Client: The target is a DUF4102 domain-containing protein from Gammaproteobacteria: MKLCARQVAASRPMVTPYKMTDGGGLYLEVNTNGSKAWRMKYRFGGKEKRLSFGMYPLVSLADAPIIFRRVSHEYIYGSKKY

The starting nanobody, numbered sequentially, is: QVQLQESGGGLVQAGSSLRLACAATGSDFSKYNMGWYRQAPGKQRGMVAIIYVVGFIQYADSVKGRFTISRDNAKNTVYLQMNSLKPEDTATYYCHALLFAEEDEGAPAPDYWGQGTQVTVSS

Modelled complex:
């Protein structure tokens, strides 16, 4: 399910960090201090892993999927070829 | 625990160049996505450039073609080469580090900010 600007703008910190999923392994992580990090989840070598690539709103909701695709292509798919 | 120290700011005339440096201590620098952000008085902090651990680079549209981010992992330093400076580039420039973690836990990734270095571009 894709995030929209309203969902992200309404998100508030809670007592524990939580995730807001954008689909395909891309999510926004809302920290207890109110910071919001763009992250991706993927599987490699039988293990689930995650990567961080930017902070909302400095990396926008519109840009995050673009960066996600680039990171996936250059890092995850490149590693799987070898 | 990462500590970041910016340097290279100053007062210059429009059209000039500056090179900012951000030295990182306290951790393996190669594991962090590094970025330059800026904040002018009365404005929100905005992204200038990010260099990712995987090597690709993102720039704000306003600086493309004029600014170049680079990193030297051996010196734990990230640089911002700023050419063709304009008065609208006047801001405090901040270094930012965001951990690129390959973890199977969902713990929040730590991030760190420098203290900032002032860049002032006069017309």
């Amino acid at each position: 399910m894709k995030l929209c600007a309203r969902q992200v703008a309404a998100s508030r910190p809670m007592v524990t960090p939580y995730k807001m999923t954008d689909g395909g392994g891309l999510y926004l992580e809302v920290n207890t201090n109110g910071s919001k990090a763009w992250r991706m989840k993927y599987r490699f070598g039988g293990k689930e892993k995650r990567l961080s690539f930017g902070m909302y709103p400095l990396v926008s909701l519109a840009d995050a999927p673009i960066i996600f695709r680039r990171v996936s292509h250059e890092y995850i798919y490149g590693s799987k070829k070898y | 625990q990462v500590q970041l120290q910016e340097s290279g700011g100053g007062l210059v005339q429009a059209g000039s160049s500056l090179r900012l440096a951000c030295a990182a201590t306290g951790s393996d620098f190669s594991k962090y996505n590094m970025g330059w952000y800026r904040q002018a008085p009365g404005k929100q902090r905005g992204m200038v450039a990010i260099i990712y651990v995987v090597g690709f680079i993102q720039y704000a549209d306003s600086v493309k073609g004029r600014f170049t981010i680079s990193r030297d992992n051996a010196k734990n330093t990230v640089y911002l080469q700023m050419n063709s400076l304009k008065p609208e580039d006047t801001a405090t420039y901040y270094c930012h580090a965001l951990l690129f973690a390959e973890e199977d836990e969902g713990a929040p990734a730590p991030d760190y900010w420098g203290q900032g270095t002032q860049v002032t571009v006069s017309s």

Consultant: All structures and outcomes here are computed predictions, not experimental measurements.

Client: True or false: changing the binder's phenylalanine 100 to histidine and alanine 109 to phenylalanine, both in CDR3, weakens binding.

Consultant: False; predicted binding barely shifts. Neither the starting design nor this variant settles into a reliable position on the target, so there are no contacts to compare. The starting design remains the current lead.

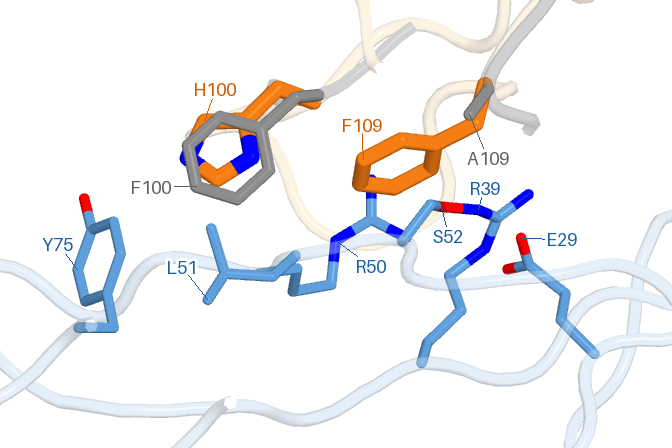
Phenylalanine 100 to histidine and alanine 109 to phenylalanine, with target Arg39, Leu51 and Tyr75; old side chains are gray, new ones orange and target residues blue. Here and below, any dashes link polar atoms that lie close in one sampled model; some don't hold up in repeat predictions, and the text doesn't count them.

Client: Is the variant with tyrosine 52 to arginine in CDR2 and phenylalanine 100 to arginine a stronger binder?

Consultant: No, it is predicted to be weaker. Two aromatic rings give way to positive charges, but its placement is too uncertain to explain the loss.

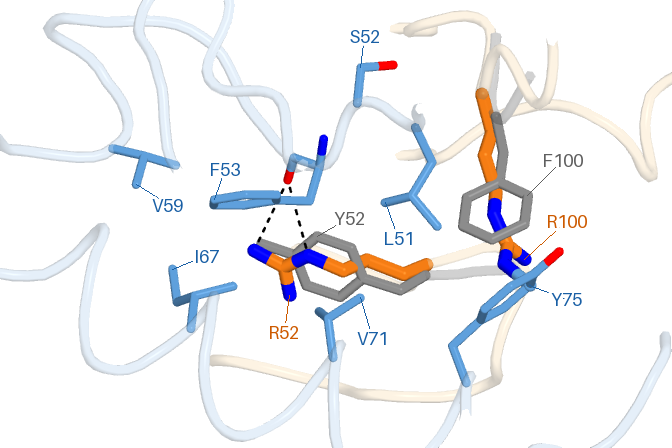
Tyrosine 52 to arginine and phenylalanine 100 to arginine, with target Leu51, Phe53 and Val71.

Client: Is leucine 99 to methionine with glutamate 102 to lysine worth pursuing?

Consultant: No, it binds worse in the model. This pair reverses a charge in CDR3, though again there is no dependable pose to interpret.

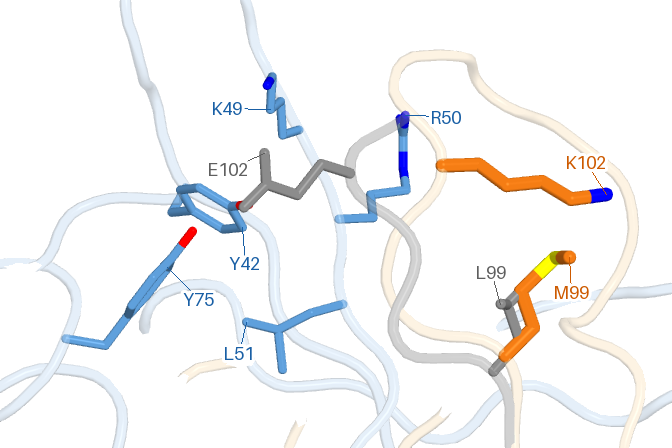
Leucine 99 to methionine and glutamate 102 to lysine, with target Tyr42, Lys49 and Arg50.

Client: Could you tell me how binding shifts, if at all, with phenylalanine 100 to leucine and proline 108 to glutamate?

Consultant: It is expected to stay about the same. CDR3 loses bulk at one position and rigidity at another, and how it meets the target remains unresolved.

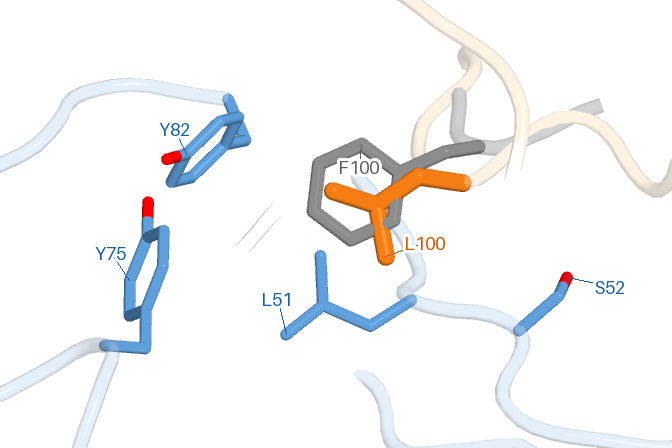
Phenylalanine 100 to leucine, with target Leu51, Ser52 and Tyr75.

Client: State how phenylalanine 100 to valine with glycine 106 to asparagine alters the interaction.

Consultant: The predicted interaction is diminished. Valine has less reach than phenylalanine, and asparagine allows less backbone freedom than glycine, but no trustworthy contacts show whether either matters.

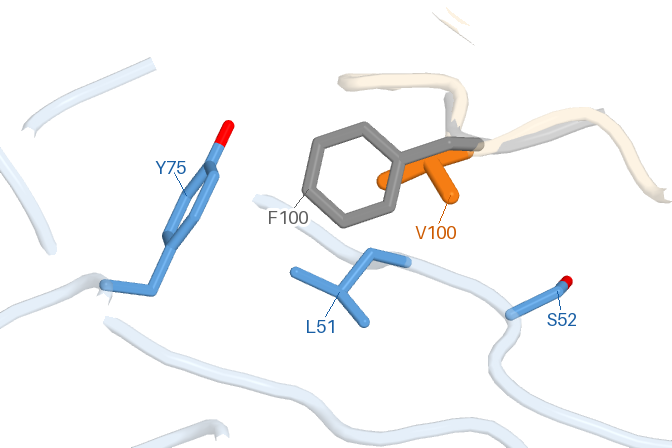
Phenylalanine 100 to valine, with target Leu51, Ser52 and Tyr75.

Client: True or false: isoleucine 50 to lysine in CDR2 with proline 108 to glutamine makes a weaker binder.

Consultant: True, it is predicted to weaken, and the uncertain pose offers no reason. The starting design is still the current lead.

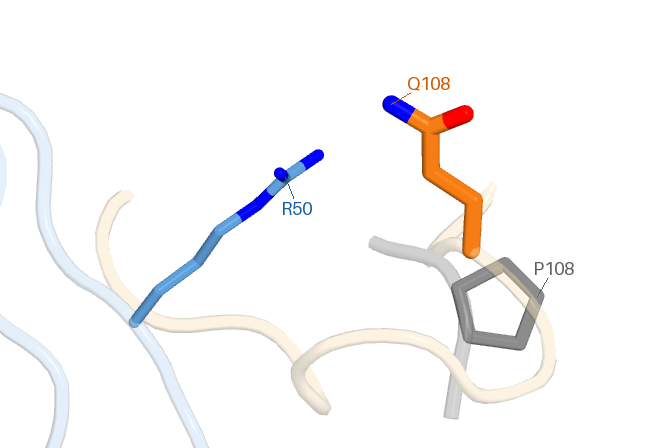
Proline 108 to glutamine, with target Arg50 and the old binder overlaid on the new pose.

Client: Is the variant with alanine 109 to proline and aspartate 111 to histidine a stronger binder?

Consultant: Yes, far stronger in the prediction, and it becomes the current lead. A well-defined pose emerges, with the binder's Pro109 nestled against target Ala37, Arg39, Ser52 and Met55, and its His111 resting on Met55.

Proline offers a compact nonpolar surface and restricts the backbone, which may hold CDR3 in a suitable shape. Removing aspartate's charge beside a methionine could also help, so the credit cannot be divided.

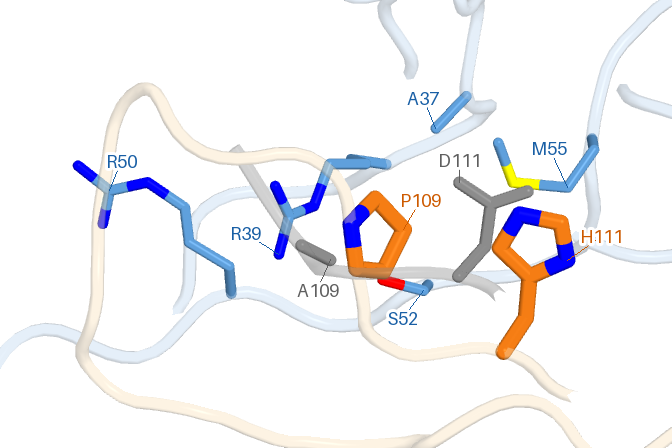
Alanine 109 to proline and aspartate 111 to histidine, with target Ala37, Arg39, Ser52 and Met55.

Client: Is alanine 101 to glutamate with histidine 111 to glutamine worth pursuing?

Consultant: Yes, it is predicted to bind better and takes over as the current lead. The binder's Ala101 only grazes target Arg50 and Leu51. Glutamate reaches farther, hydrogen bonding with Tyr42 and Tyr75 while lying against Lys49, Leu51 and Tyr75. An acid plausibly suits these hydroxyl groups and the nearby lysine.

The binder's Gln111 keeps histidine's contact with target Met55. That points toward position 101 as the source of the gain, without isolating it.

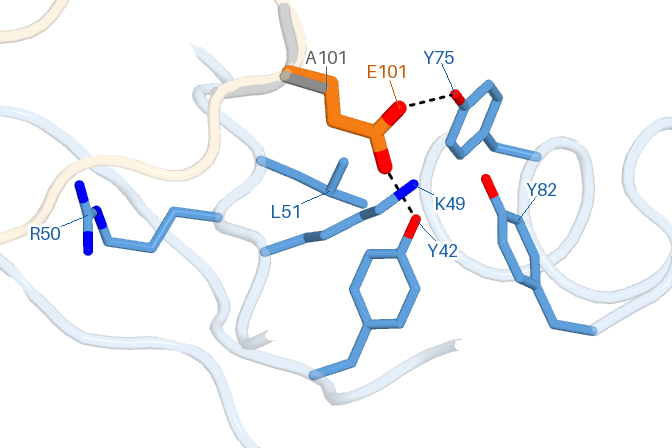
Alanine 101 to glutamate, with target Tyr42, Lys49, Leu51 and Tyr75.

Client: How does binding shift, if at all, with tyrosine 52 to isoleucine and glutamate 101 to phenylalanine?

Consultant: Predicted binding shifts sharply downward. The binder's Tyr52 hydrogen bonds to the backbone of target Phe53 and presses against Phe53, Ile67 and Val71, whereas isoleucine just brushes Phe53. Phenylalanine at 101 cannot make glutamate's hydrogen bonds and hardly meets target Tyr42 and Tyr75.

The backbone bond between binder Glu102 and target Arg50 also goes. New packing by binder Leu98 and Glu105 apparently cannot compensate.

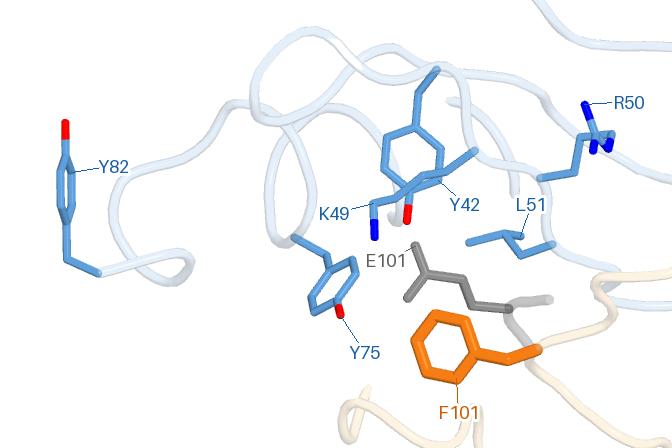
Glutamate 101 to phenylalanine, with target Tyr42, Lys49 and Tyr75.

Client: State how phenylalanine 56 to tryptophan in CDR2 with glutamate 105 to tyrosine in CDR3 alters the interaction.

Consultant: The modelled interaction is diminished. The binder's Phe56 lies on target helix residues Ile67, Arg70 and Val71; tryptophan loses Val71. Binder Tyr52 also loses its hold on target Phe53, suggesting that the larger ring disturbs its neighbor.

Tyrosine at 105 still rests on target Arg50, but gives up glutamate's salt bridge to it, along with an unfavorable approach to Glu48.

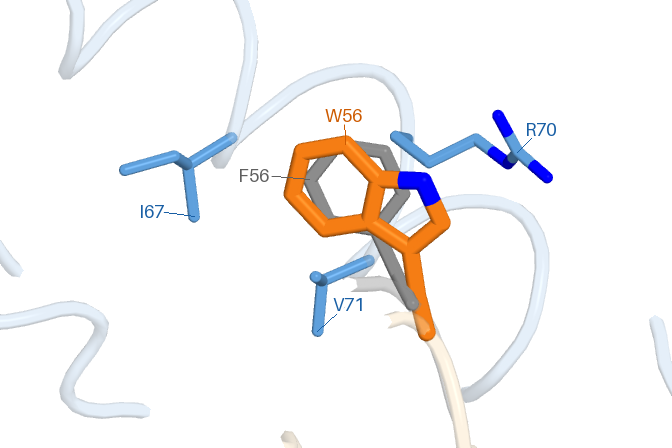
Phenylalanine 56 to tryptophan, with target Ile67, Arg70 and Val71.

Client: True or false: isoleucine 50 to glutamine with phenylalanine 100 to tyrosine weakens binding.

Consultant: True, predicted binding is far weaker. The binder's Ile50 skims target Val59, while glutamine finds no lasting partner. Tyrosine at 100 keeps phenylalanine's backbone bond to target Ser52 and its packing on Leu51 and Tyr75, but loses Val71. Binder Phe56 loses Val71 too.

The added hydroxyl may fit poorly in this greasy patch, or Ile50 may support the binder's own structure. The contact changes alone look modest for so large a drop.

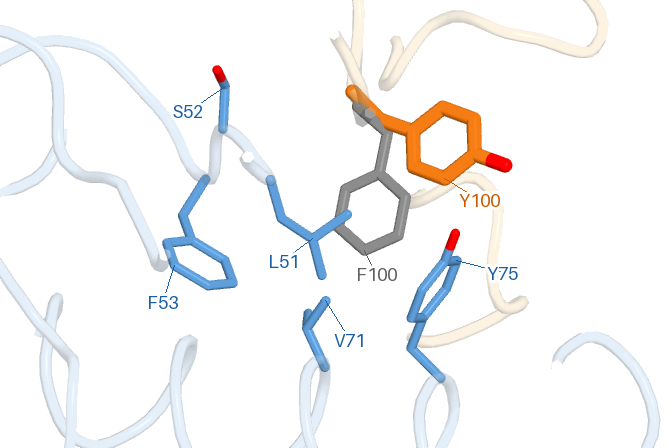
Phenylalanine 100 to tyrosine, with target Leu51, Val71 and Tyr75.

Client: Is the variant with valine 54 to threonine in CDR2 and phenylalanine 100 to methionine a stronger binder?

Consultant: Yes, it is predicted to be stronger and is now the current lead. The binder's Met100 keeps the backbone bond to target Ser52 and the packing on Leu51 and Tyr75, trading Val71 for Phe53. Its flexible nonpolar chain may fit better than a ring. Thr54 also lets go of target Val71 but stays on Glu74 and Tyr75, polar neighbors that may suit its hydroxyl.

Elsewhere, binder Val53 gains contact with target Tyr75 and binder Gln58 hydrogen bonds to target Asp63, although Glu101 loses its hydrogen bond to Tyr75. Either substitution could be responsible.

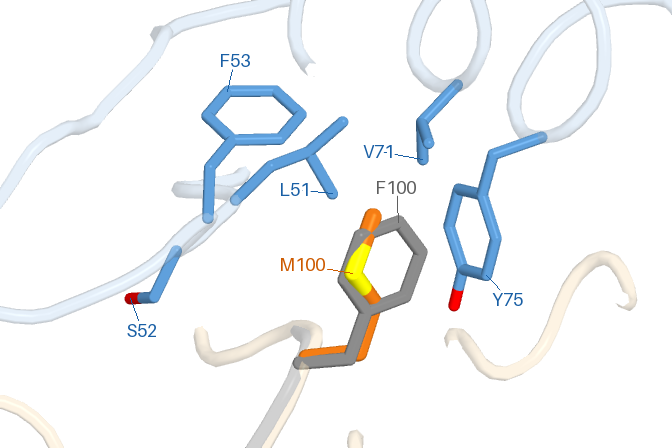
Phenylalanine 100 to methionine, with target Leu51, Ser52, Phe53 and Tyr75.

Client: Is leucine 98 to serine with glutamate 103 to lysine, both in CDR3, worth pursuing?

Consultant: No, it is expected to bind far worse. The binder's Leu98 covers target Ser52 and Gly54, while the small serine scarcely reaches Ser52. Binder Glu103 forms a salt bridge with target Lys49; lysine forfeits it and makes only glancing contact with Glu48. Lost packing and lost charge pairing could both contribute.

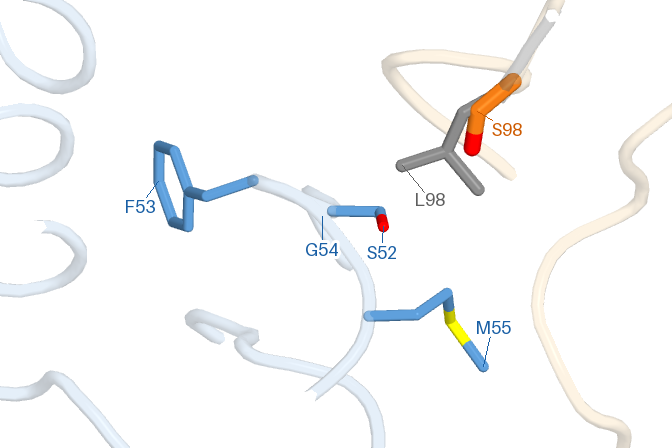
Leucine 98 to serine, with target Ser52, Phe53 and Gly54.

Client: Could you tell me how binding shifts with glutamine 58 to alanine in CDR2 and glutamate 105 to tyrosine?

Consultant: It hardly shifts in the prediction, so the current lead stays. Alanine at 58 keeps contact with target Ile67 but drops the hydrogen bond to Asp63. Tyrosine at 105 loses the salt bridge to target Lys19 and most contact with Arg50, while escaping repulsion from Glu48. Binder Asp104 now approaches Glu48 instead, and Glu101 loses a salt bridge to target Lys81.

These polar contacts seem dispensable, which hints that tryptophan 56 was the costlier substitution in the earlier pairing with tyrosine 105.

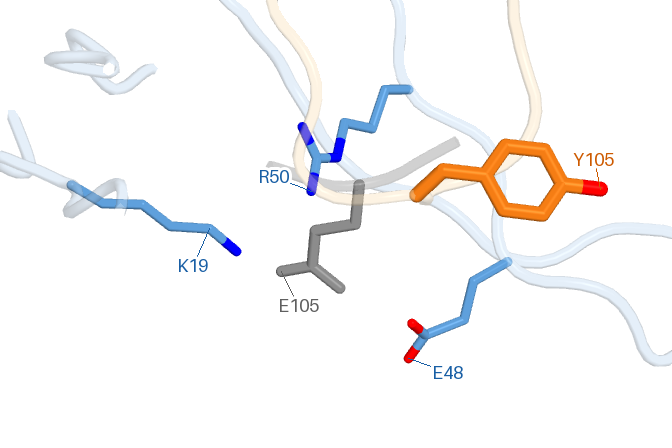
Glutamate 105 to tyrosine, with target Lys19, Glu48 and Arg50.

Client: State how tyrosine 52 to leucine with leucine 98 to glutamine alters the interaction.

Consultant: The predicted interaction is greatly diminished. Leucine at 52 still touches target Phe53, but loses tyrosine's hydrogen bond and its reach to Ile67 and Val71. Binder Val53, Thr54 and Phe56 also shed contacts with that helix.

Glutamine at 98 keeps leucine's contacts and adds hydrogen bonds to the backbone of target Phe53 and Gly54. These may not repay the cost of burying a polar group, or the loss of Tyr52 may outweigh them.

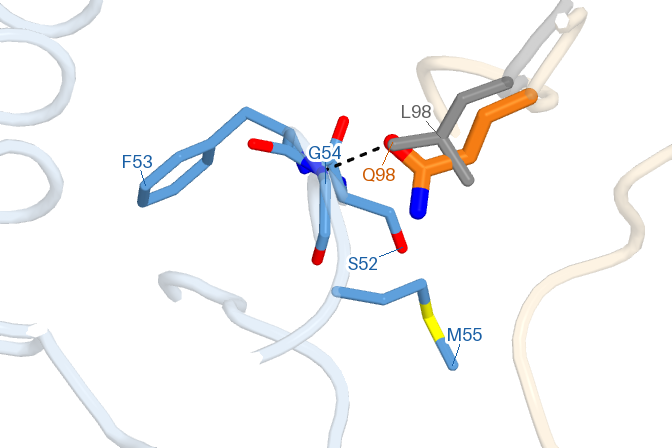
Leucine 98 to glutamine, with target Ser52, Phe53 and Gly54.

Client: True or false: glutamate 101 to glycine with proline 109 to alanine makes a weaker binder.

Consultant: True, modelled binding falls steeply. Glycine gives up glutamate's hydrogen bond to target Tyr42 and its salt bridges to Lys49 and Lys81. Alanine retains only a faint touch on target Ser52, losing proline's fit against Ala37, Arg39 and Met55.

Both substitutions may also loosen CDR3. The effects spread, with binder Arg45 leaving target Leu58 and binder Tyr52 losing its hydrogen bond to target Phe53.

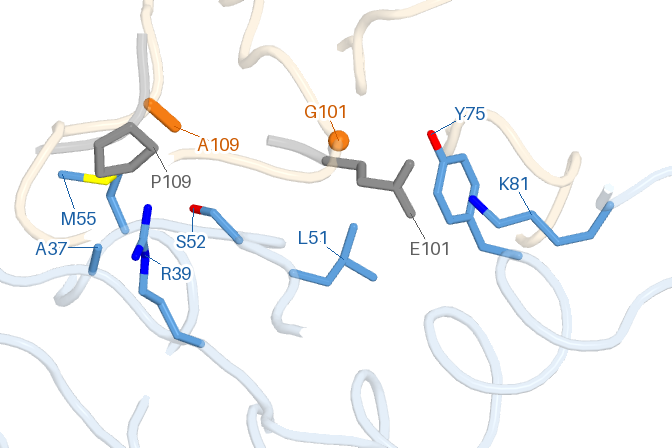
Glutamate 101 to glycine and proline 109 to alanine, with target Ala37, Arg39, Met55 and Lys81.

Client: Which design is best overall?

Consultant: The current lead, which carries valine 54 to threonine, phenylalanine 100 to methionine, alanine 101 to glutamate, alanine 109 to proline and aspartate 111 to glutamine. It is predicted to bind far better than the start, with a confidently modelled interface.

Its sequence is: QVQLQESGGGLVQAGSSLRLACAATGSDFSKYNMGWYRQAPGKQRGMVAIIYVTGFIQYADSVKGRFTISRDNAKNTVYLQMNSLKPEDTATYYCHALLMEEEDEGAPPPQYWGQGTQVTVSS

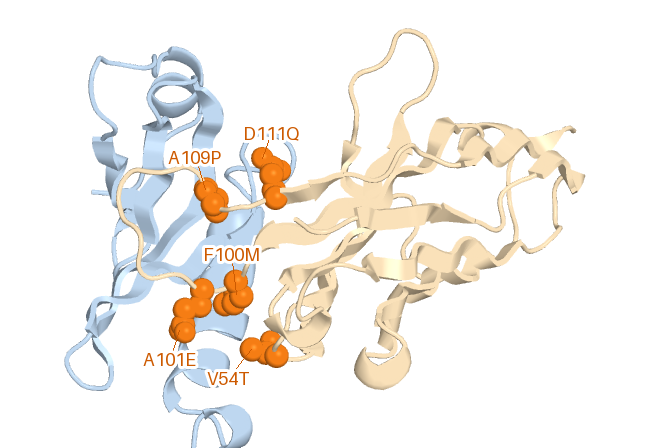
The whole final complex, with the target pale blue, the binder pale orange and the substituted side chains as orange spheres.

Client: What does this target want from a binder?

Consultant: The predictions favor a CDR3 that pairs with the target's strand, through backbone bonds from binder 100 to Ser52 and from 102 to Arg50. They favor leucine at 98, flexible nonpolar methionine at 100 and proline at 109, with glutamine or histidine at 111 against target Met55. Glutamates at 101, 102 and 103 complement target Lys49, Lys81 and Arg39.

In CDR2, they favor Tyr52 and Phe56 against the target's Ile67 and Val71, with Tyr52 also bonding to the Phe53 backbone, and a small residue such as threonine at 54. Framework Tyr37, Arg45 and Trp113 rest on target Leu58, while binder positions 58 and 105 look tolerant.

Because the substitutions come in pairs, individual effects remain inferences. Still, the predictions argue against aliphatic replacements for Tyr52, extra bulk at 56, polar residues at 50 or 98, tyrosine at 100, removing the acids at 101 to 103, and giving up Pro109.